The starting design is a nanobody (VHH) with no reliably predicted position on its target, a MoaD/ThiS family protein from a Nitrospinota bacterium. All structures and binding effects described here are computed rather than measured, and they may be mistaken.

Target sequence, possibly one domain of the protein: MRIILLPKGEEQEFSGRRRVAEVLKALDILPETVLVVKDNTLVTADEMVEADAVLRIIPVISGGHSGEMYQVS

Starting nanobody: EVQLVESGGGLVQAGGSLRLSCAASGRTSSTMVLGWFRQAPGKERTFVARIYSGGGPTYYADSVKGRFTISRDNAKNTVYLQMNSLKPEDTAIYYCAALELGGDGYLEIYWGQGTQVTVSS

Co-folded model of the target and the binder:
Amino acid sequence: MRIILLPKGEEQEFSGRRRVAEVLKALDILPETVLVVKDNTLVTADEMVEADAVLRIIPVISGGHSGEMYQVS
Amino acid sequence: EVQLVESGGGLVQAGGSLRLSCAASGRTSSTMVLGWFRQAPGKERTFVARIYSGGGPTYYADSVKGRFTISRDNAKNTVYLQMNSLKPEDTAIYYCAALELGGDGYLEIYWGQGTQVTVSS
Repeated sequence: MRIILLPKGEEQEFSGRRRVAEVLKALDILPETVLVVKDNTLVTADEMVEADAVLRIIPVISGGHSGEMYQVS
Repeated sequence: EVQLVESGGGLVQAGGSLRLSCAASGRTSSTMVLGWFRQAPGKERTFVARIYSGGGPTYYADSVKGRFTISRDNAKNTVYLQMNSLKPEDTAIYYCAALELGGDGYLEIYWGQGTQVTVSS
């Protein structure tokens, strides 16, 4: 699966099907600091995703502005 | 073109309760996600809870599970955060957020002004 870290668009690859939480842990990302989008849908840390999934990870840190847009598909 | 107004913050003793409200106005939809985030002094903003405007599952950060409950009132376009068993580490500015996944392939994020919650020991 492909992991795209927004807004910079850096990519990571993972093999096989796994939980979103496992992906975030492997990247040293706390689930509460990000939003995860798959196929134009917000997904939760508990959800299983398939080996061919593309996940976009969006940080929710301070300094974000109302009306910010992130390309998610 | 979504405006969010938080209310209900204040000073409360540890073990106490508060209920936050967030009124959404402007263009809204059933696919919009409403949520709460918080920023403690000297720390980054973190996720607390979210709910879909059209209904569906709620999701909570591990640090608040069992203590906080998110809910909504569709007739008023309002989302609530019931905070029970408050701890000093819950002290933060609490922000309401609206997240819209458009059919154009973009996620838009709108933020409220924030409401201060202070939990004294």

Residues are numbered sequentially along each chain, not by an antibody scheme. Each variant makes replacements in the best design so far and is compared with it.

The first variant changes L to W at position 99, in CDR3, and is predicted to strengthen binding. The nanobody now takes a definite pose, with W99 against target L35 and V60. The broad indole ring plausibly gives the loop a hydrophobic anchor that leucine is too small to provide. W99 is carried forward.

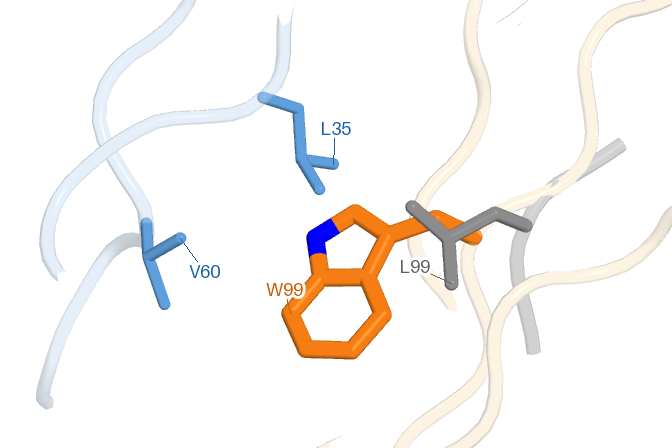
L to W at position 99 beside target L35 and V60, with the old side chain in gray, the new one in orange and target residues in blue. Only one of the repeated predictions is pictured each time, with dashes for its possible hydrogen bonds; some don't hold up in repeat predictions, and the text doesn't count them.

Changing Y to L at position 52 in CDR2 and Y to L at position 106 in CDR3 is predicted to weaken binding. Binder Y52 had rested on target T44, and Y106 had lain along target M69, Y70 and Q71. With both rings gone, the nanobody can no longer be placed reliably. Either replacement could be responsible, and both tyrosines stay.

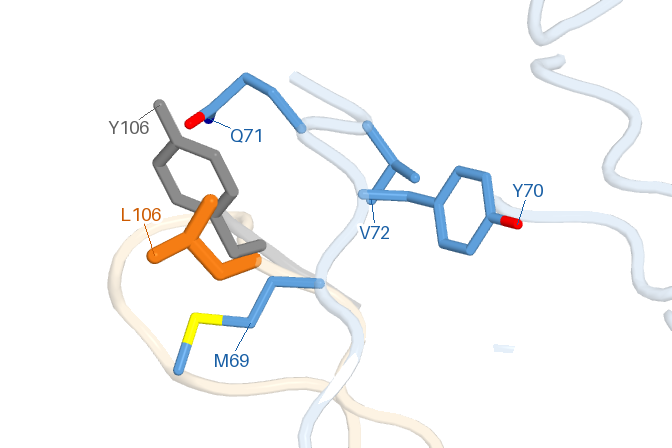
Y to L at position 106, with target M69, Y70, Q71 and V72.

A variant with L to N at position 101 and Y to H at position 110, both in CDR3, has weaker predicted binding and is dropped. Binder L101 had leaned on target N40 and T41, while Y110 only grazed target S66 and G67. Afterwards the pose is uncertain. Losing the nonpolar leucine seems the likelier cause, though this pair cannot establish it.

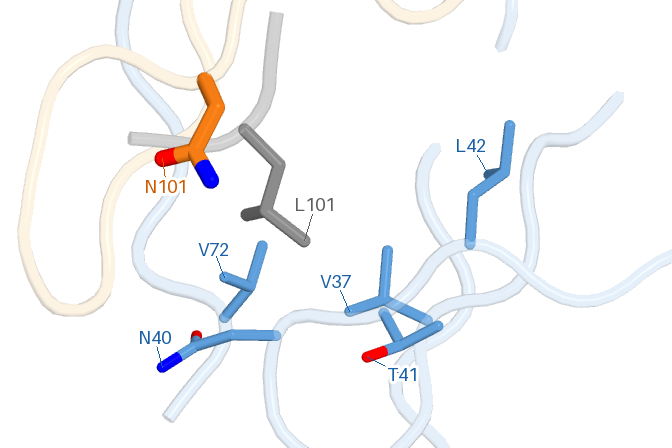
L to N at position 101, with target V37, N40, T41, L42 and V72.

Y to T at position 106 leaves predicted binding about the same, so Y106 remains. Threonine still reaches target M69 but gives up Y70 and Q71, and framework R45 loses target S62 and G63. Meanwhile the backbone of binder D104 and G105 gains hydrogen bonds to target Q71, which may compensate. The ring at 106 appears dispensable, which casts some suspicion on position 52 in the earlier double leucine variant.

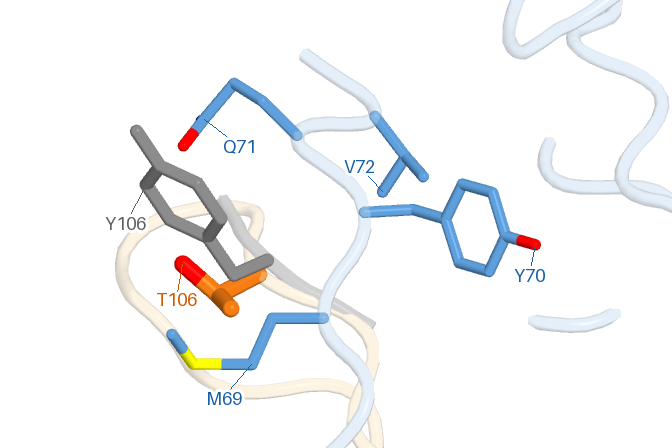
Y to T at position 106, alongside target M69 through V72.

Together, L to F at position 107 and I to K at position 109 are predicted to weaken binding, and neither is kept. Both CDR3 residues retain their backbone hydrogen bonds to the target. F107 adds target L35, Y70 and V72 to leucine's contacts with L42 and I58. K109 trades packing against target E68 and Y70 for a salt bridge to E68 and a hydrogen bond to S62, while binder R45 loses target S62 and G63. The contacts do not readily explain the result, though crowding by the ring or the cost of desolvating lysine might.

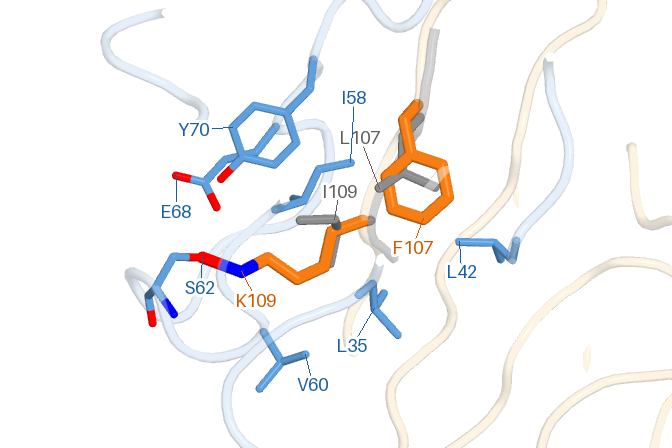
L to F at position 107 and I to K at position 109, among target L35, L42, I58, S62, E68 and Y70.

Predicted binding holds steady with Y to H at position 59 in CDR2 and L to M at position 107. Histidine stays against target P31 and E32 but lacks tyrosine's hydrogen bond to the backbone of target A45. Methionine meets target L42 and I58 just as leucine does. Each seems to preserve enough of the original shape and chemistry, and the best design so far is unchanged.

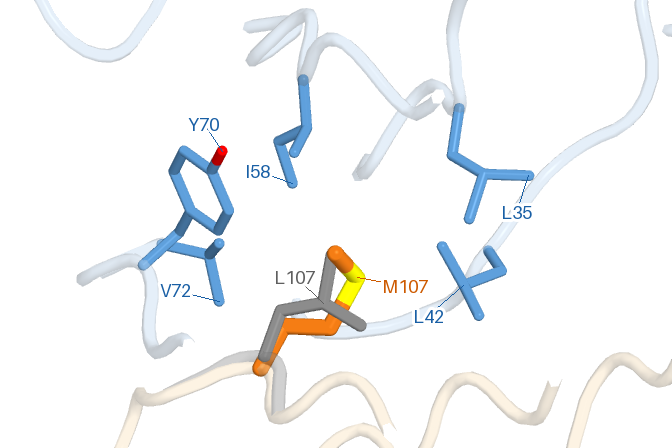
L to M at position 107, with target L35, L42, I58, Y70 and V72.

L to V at position 107 makes no clear difference to predicted binding and is not adopted. Valine keeps target I58, exchanges L42 for V72, and preserves the backbone hydrogen bond with target Y70. This hydrophobic site appears to accept aliphatic side chains of several shapes.

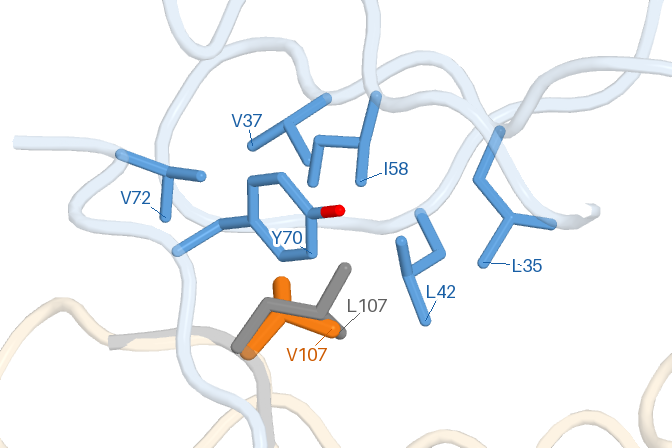
L to V at position 107, with target L35, V37, L42, I58, Y70 and V72.

With G to Q at position 102, in CDR3, predicted binding is essentially unchanged. Glycine brushes target N40, and glutamine merely brushes target M69 instead. The added amide finds no steady partner, which probably explains the lack of effect. G102 stays.

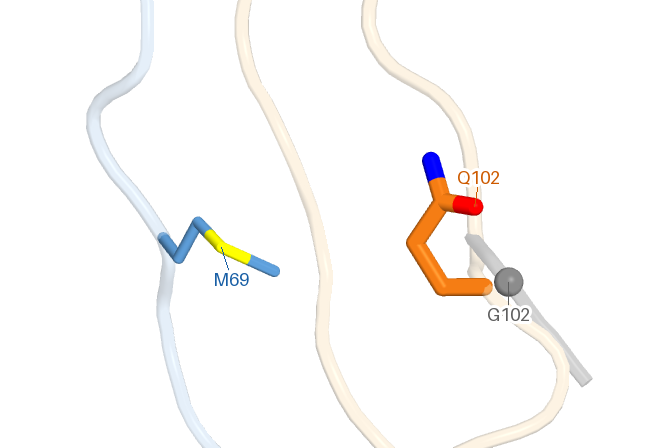
G to Q at position 102, near target M69.

Y to L at position 110 is predicted to neither strengthen nor weaken binding, and Y110 is retained. The faint contact with target S66 and G67 disappears, and leucine makes no lasting one of its own. This side chain seems to matter little, which points further toward N101 as the trouble in the variant that also carried H110.

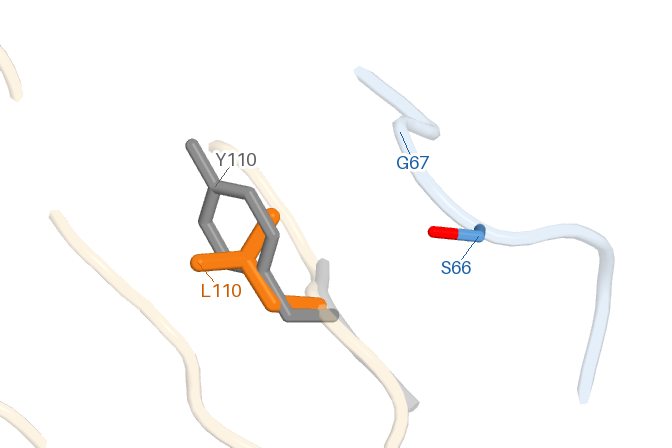
Y to L at position 110, near target S66 and G67.

Combining L to I at position 101 with I to V at position 109 is predicted to strengthen binding. Where leucine met only target N40 and T41, I101 also reaches V37, L42 and V72. V109 keeps the backbone hydrogen bonds with target G67 and E68 but no longer touches Y70. Isoleucine branches closer to the backbone, which may suit this nonpolar patch, although the pair alone cannot assign credit. Both replacements enter the best design so far.

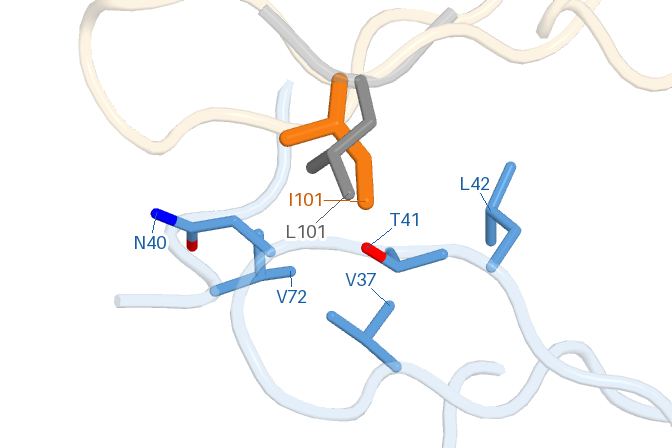
L to I at position 101, with target V37, N40, T41, L42 and V72.

In CDR2, Y to Q at position 52 with Y to T at position 59 is predicted to weaken binding greatly. Q52 still touches target T44 and adds a hydrogen bond to the backbone of L42. T59, however, only skims target T44, abandoning P31, E32 and the hydrogen bond to A45. Nearby, binder R50 loses its packing and hydrogen bond with target E32. Since histidine was tolerated at 59, a ring there may support this whole edge of the interface, though losing Y52 could contribute too. Both tyrosines are kept.

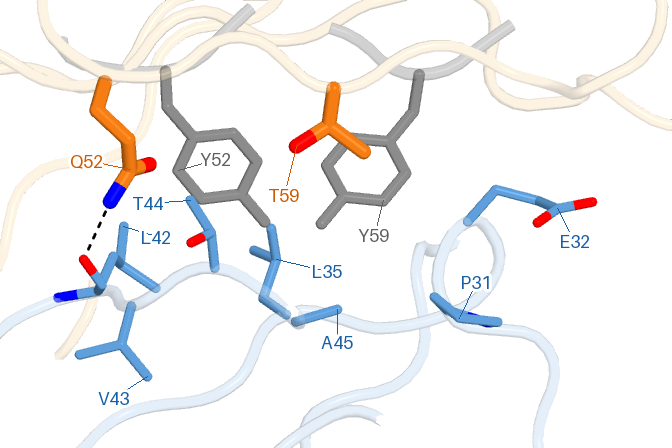
Y to Q at position 52 and Y to T at position 59, with target P31, E32, L42, T44 and A45.

The next variant, G to N at position 55 with P to V at position 57, has stronger predicted binding. Both sit in CDR2. Glycine had no lasting contact, whereas N55 hydrogen bonds to target T44, and V57 rests on T44 as proline did. Binder Y52 also gains target L42, and framework F47 gains target V60. The new polar contact, a loop freed from proline's constraint, or both may be responsible. The two replacements are carried forward.

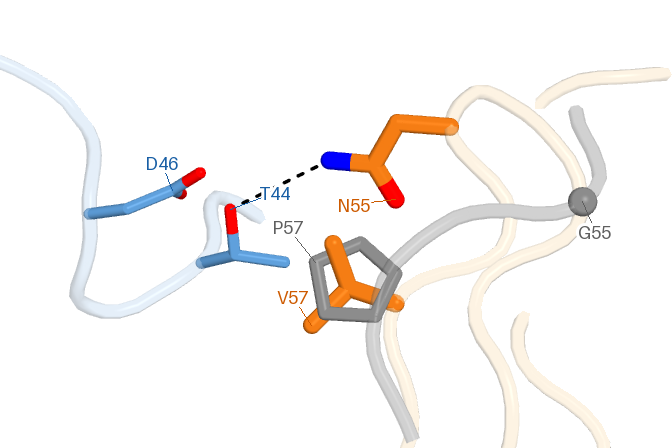
G to N at position 55 and P to V at position 57, beside target T44 and D46.

Taken alone, I to L at position 101 is predicted to weaken binding. Leucine holds target N40, T41 and L42 but lets go of V37 and V72, and binder N55 loses its hydrogen bond to target T44. This reversal isolates the value of I101, which stays. Because the two side chains are isomers, the preference probably reflects shape more than hydrophobicity.

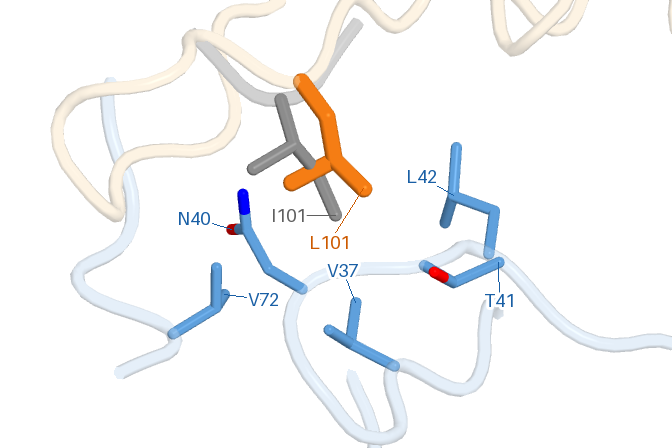
I to L at position 101, with target V37, N40, T41, L42 and V72.

Predicted binding hardly moves with E to S at position 108, in CDR3. Glutamate lies against target M69 without forming a salt bridge, and serine only grazes target G67, E68 and M69. Framework residues pick up contacts with target S62 and H65, perhaps offsetting the lost packing. The charge seems unnecessary, but E108 remains.

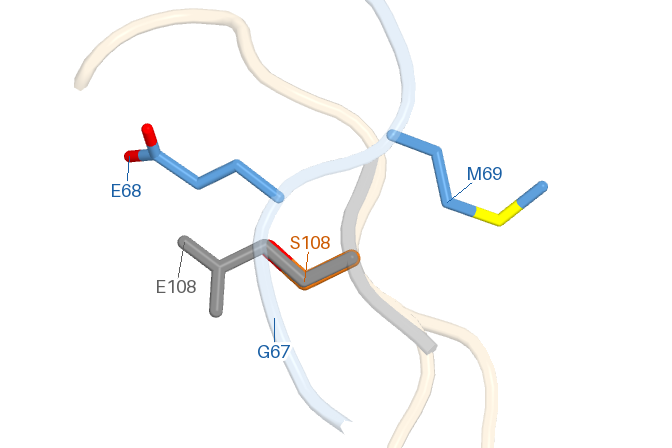
E to S at position 108, with target G67, E68 and M69.

In CDR1, M to Q at position 32 gives about the same predicted binding and is not kept. Methionine has no steady contact, while glutamine touches target L42 and hydrogen bonds to the backbone of N40 and L42. Binder I101 loses target L42 at the same time. That exchange, or the cost of taking the amide out of water, may cancel the gain.

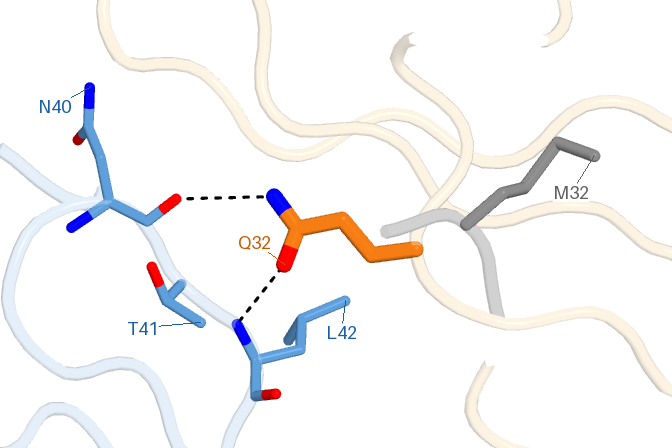
M to Q at position 32, with target N40, T41 and L42.

G to R at position 54, in CDR2, is predicted to strengthen binding. Glycine made no lasting contact, but arginine lies along target T41, hydrogen bonds to the backbone of L42 and forms a salt bridge with E47. Its long stem and charged tip seem well matched to this stretch, and no contacts are lost elsewhere. R54 joins the best design so far.

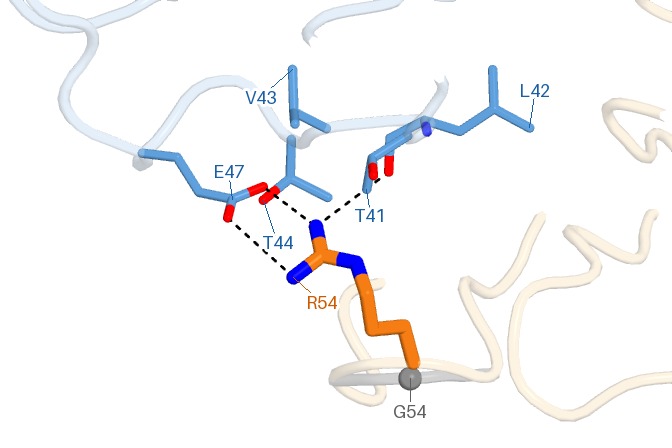
G to R at position 54, with target T41, L42, V43, T44 and E47.

Changing V to F at position 33, in CDR1, is predicted to weaken binding. The ring keeps valine's contact with target L42 and adds L35, and some new contacts form elsewhere. However, binder R54 loses target T41 and L42, and binder G105 loses its backbone hydrogen bond with target S73. The extra bulk may displace neighbors that already fit well, and V33 stays.

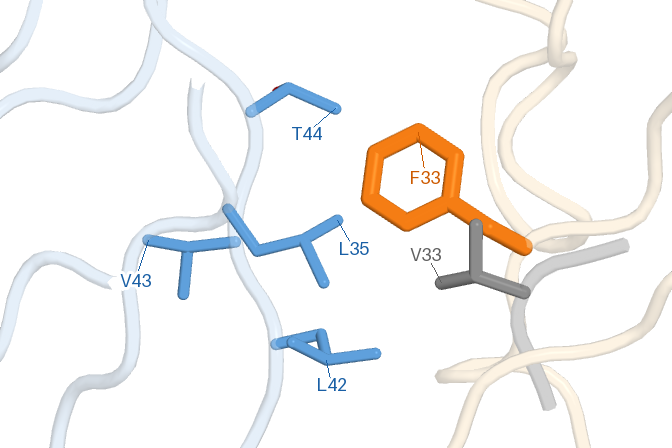
V to F at position 33, with target L35, L42, V43 and T44.

The best design overall carries R54, N55, V57, W99, I101 and V109 as its replacements. It has a confidently modelled interface and is predicted to bind far more strongly than the starting nanobody.

Its sequence: EVQLVESGGGLVQAGGSLRLSCAASGRTSSTMVLGWFRQAPGKERTFVARIYSRNGVTYYADSVKGRFTISRDNAKNTVYLQMNSLKPEDTAIYYCAAWEIGGDGYLEVYWGQGTQVTVSS

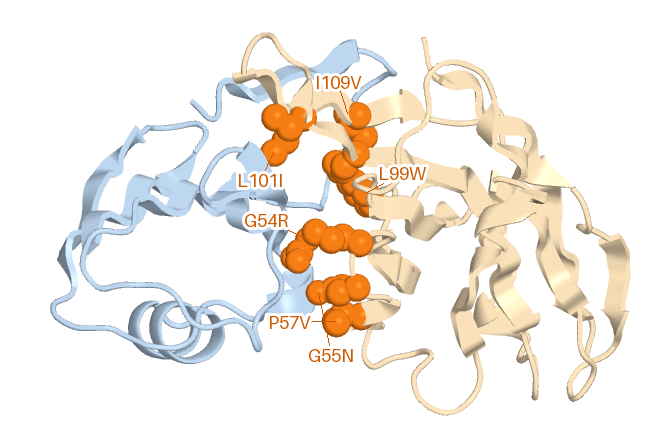
The final complex, with the target in pale blue, the nanobody in pale orange and the side chains that differ from the start as orange spheres.

The predictions favor a binder that covers the target's hydrophobic surface at L35, V37, L42, I58 and V72 with well-fitted nonpolar side chains: tryptophan at 99, isoleucine at 101, a compact valine at 33 and an aliphatic residue at 107. CDR3 also pairs its backbone at 105, 107 and 109 with the target segment from G67 to S73. The side chains at binder positions 102, 106, 108 and 110 appear more forgiving.

In CDR2, the predictions favor arginine at 54 reaching target E47, and the pair N55 and V57 beside target T44. They also favor keeping Y52 over target L42 and T44, and a ring at 59 that sits with binder R50 against target P31 and E32. They argue against removing both CDR2 rings, phenylalanine at 33, leucine and probably asparagine at 101, and the combination of F107 and K109. Added contacts appear most useful when they leave the existing packing and backbone pairing largely intact.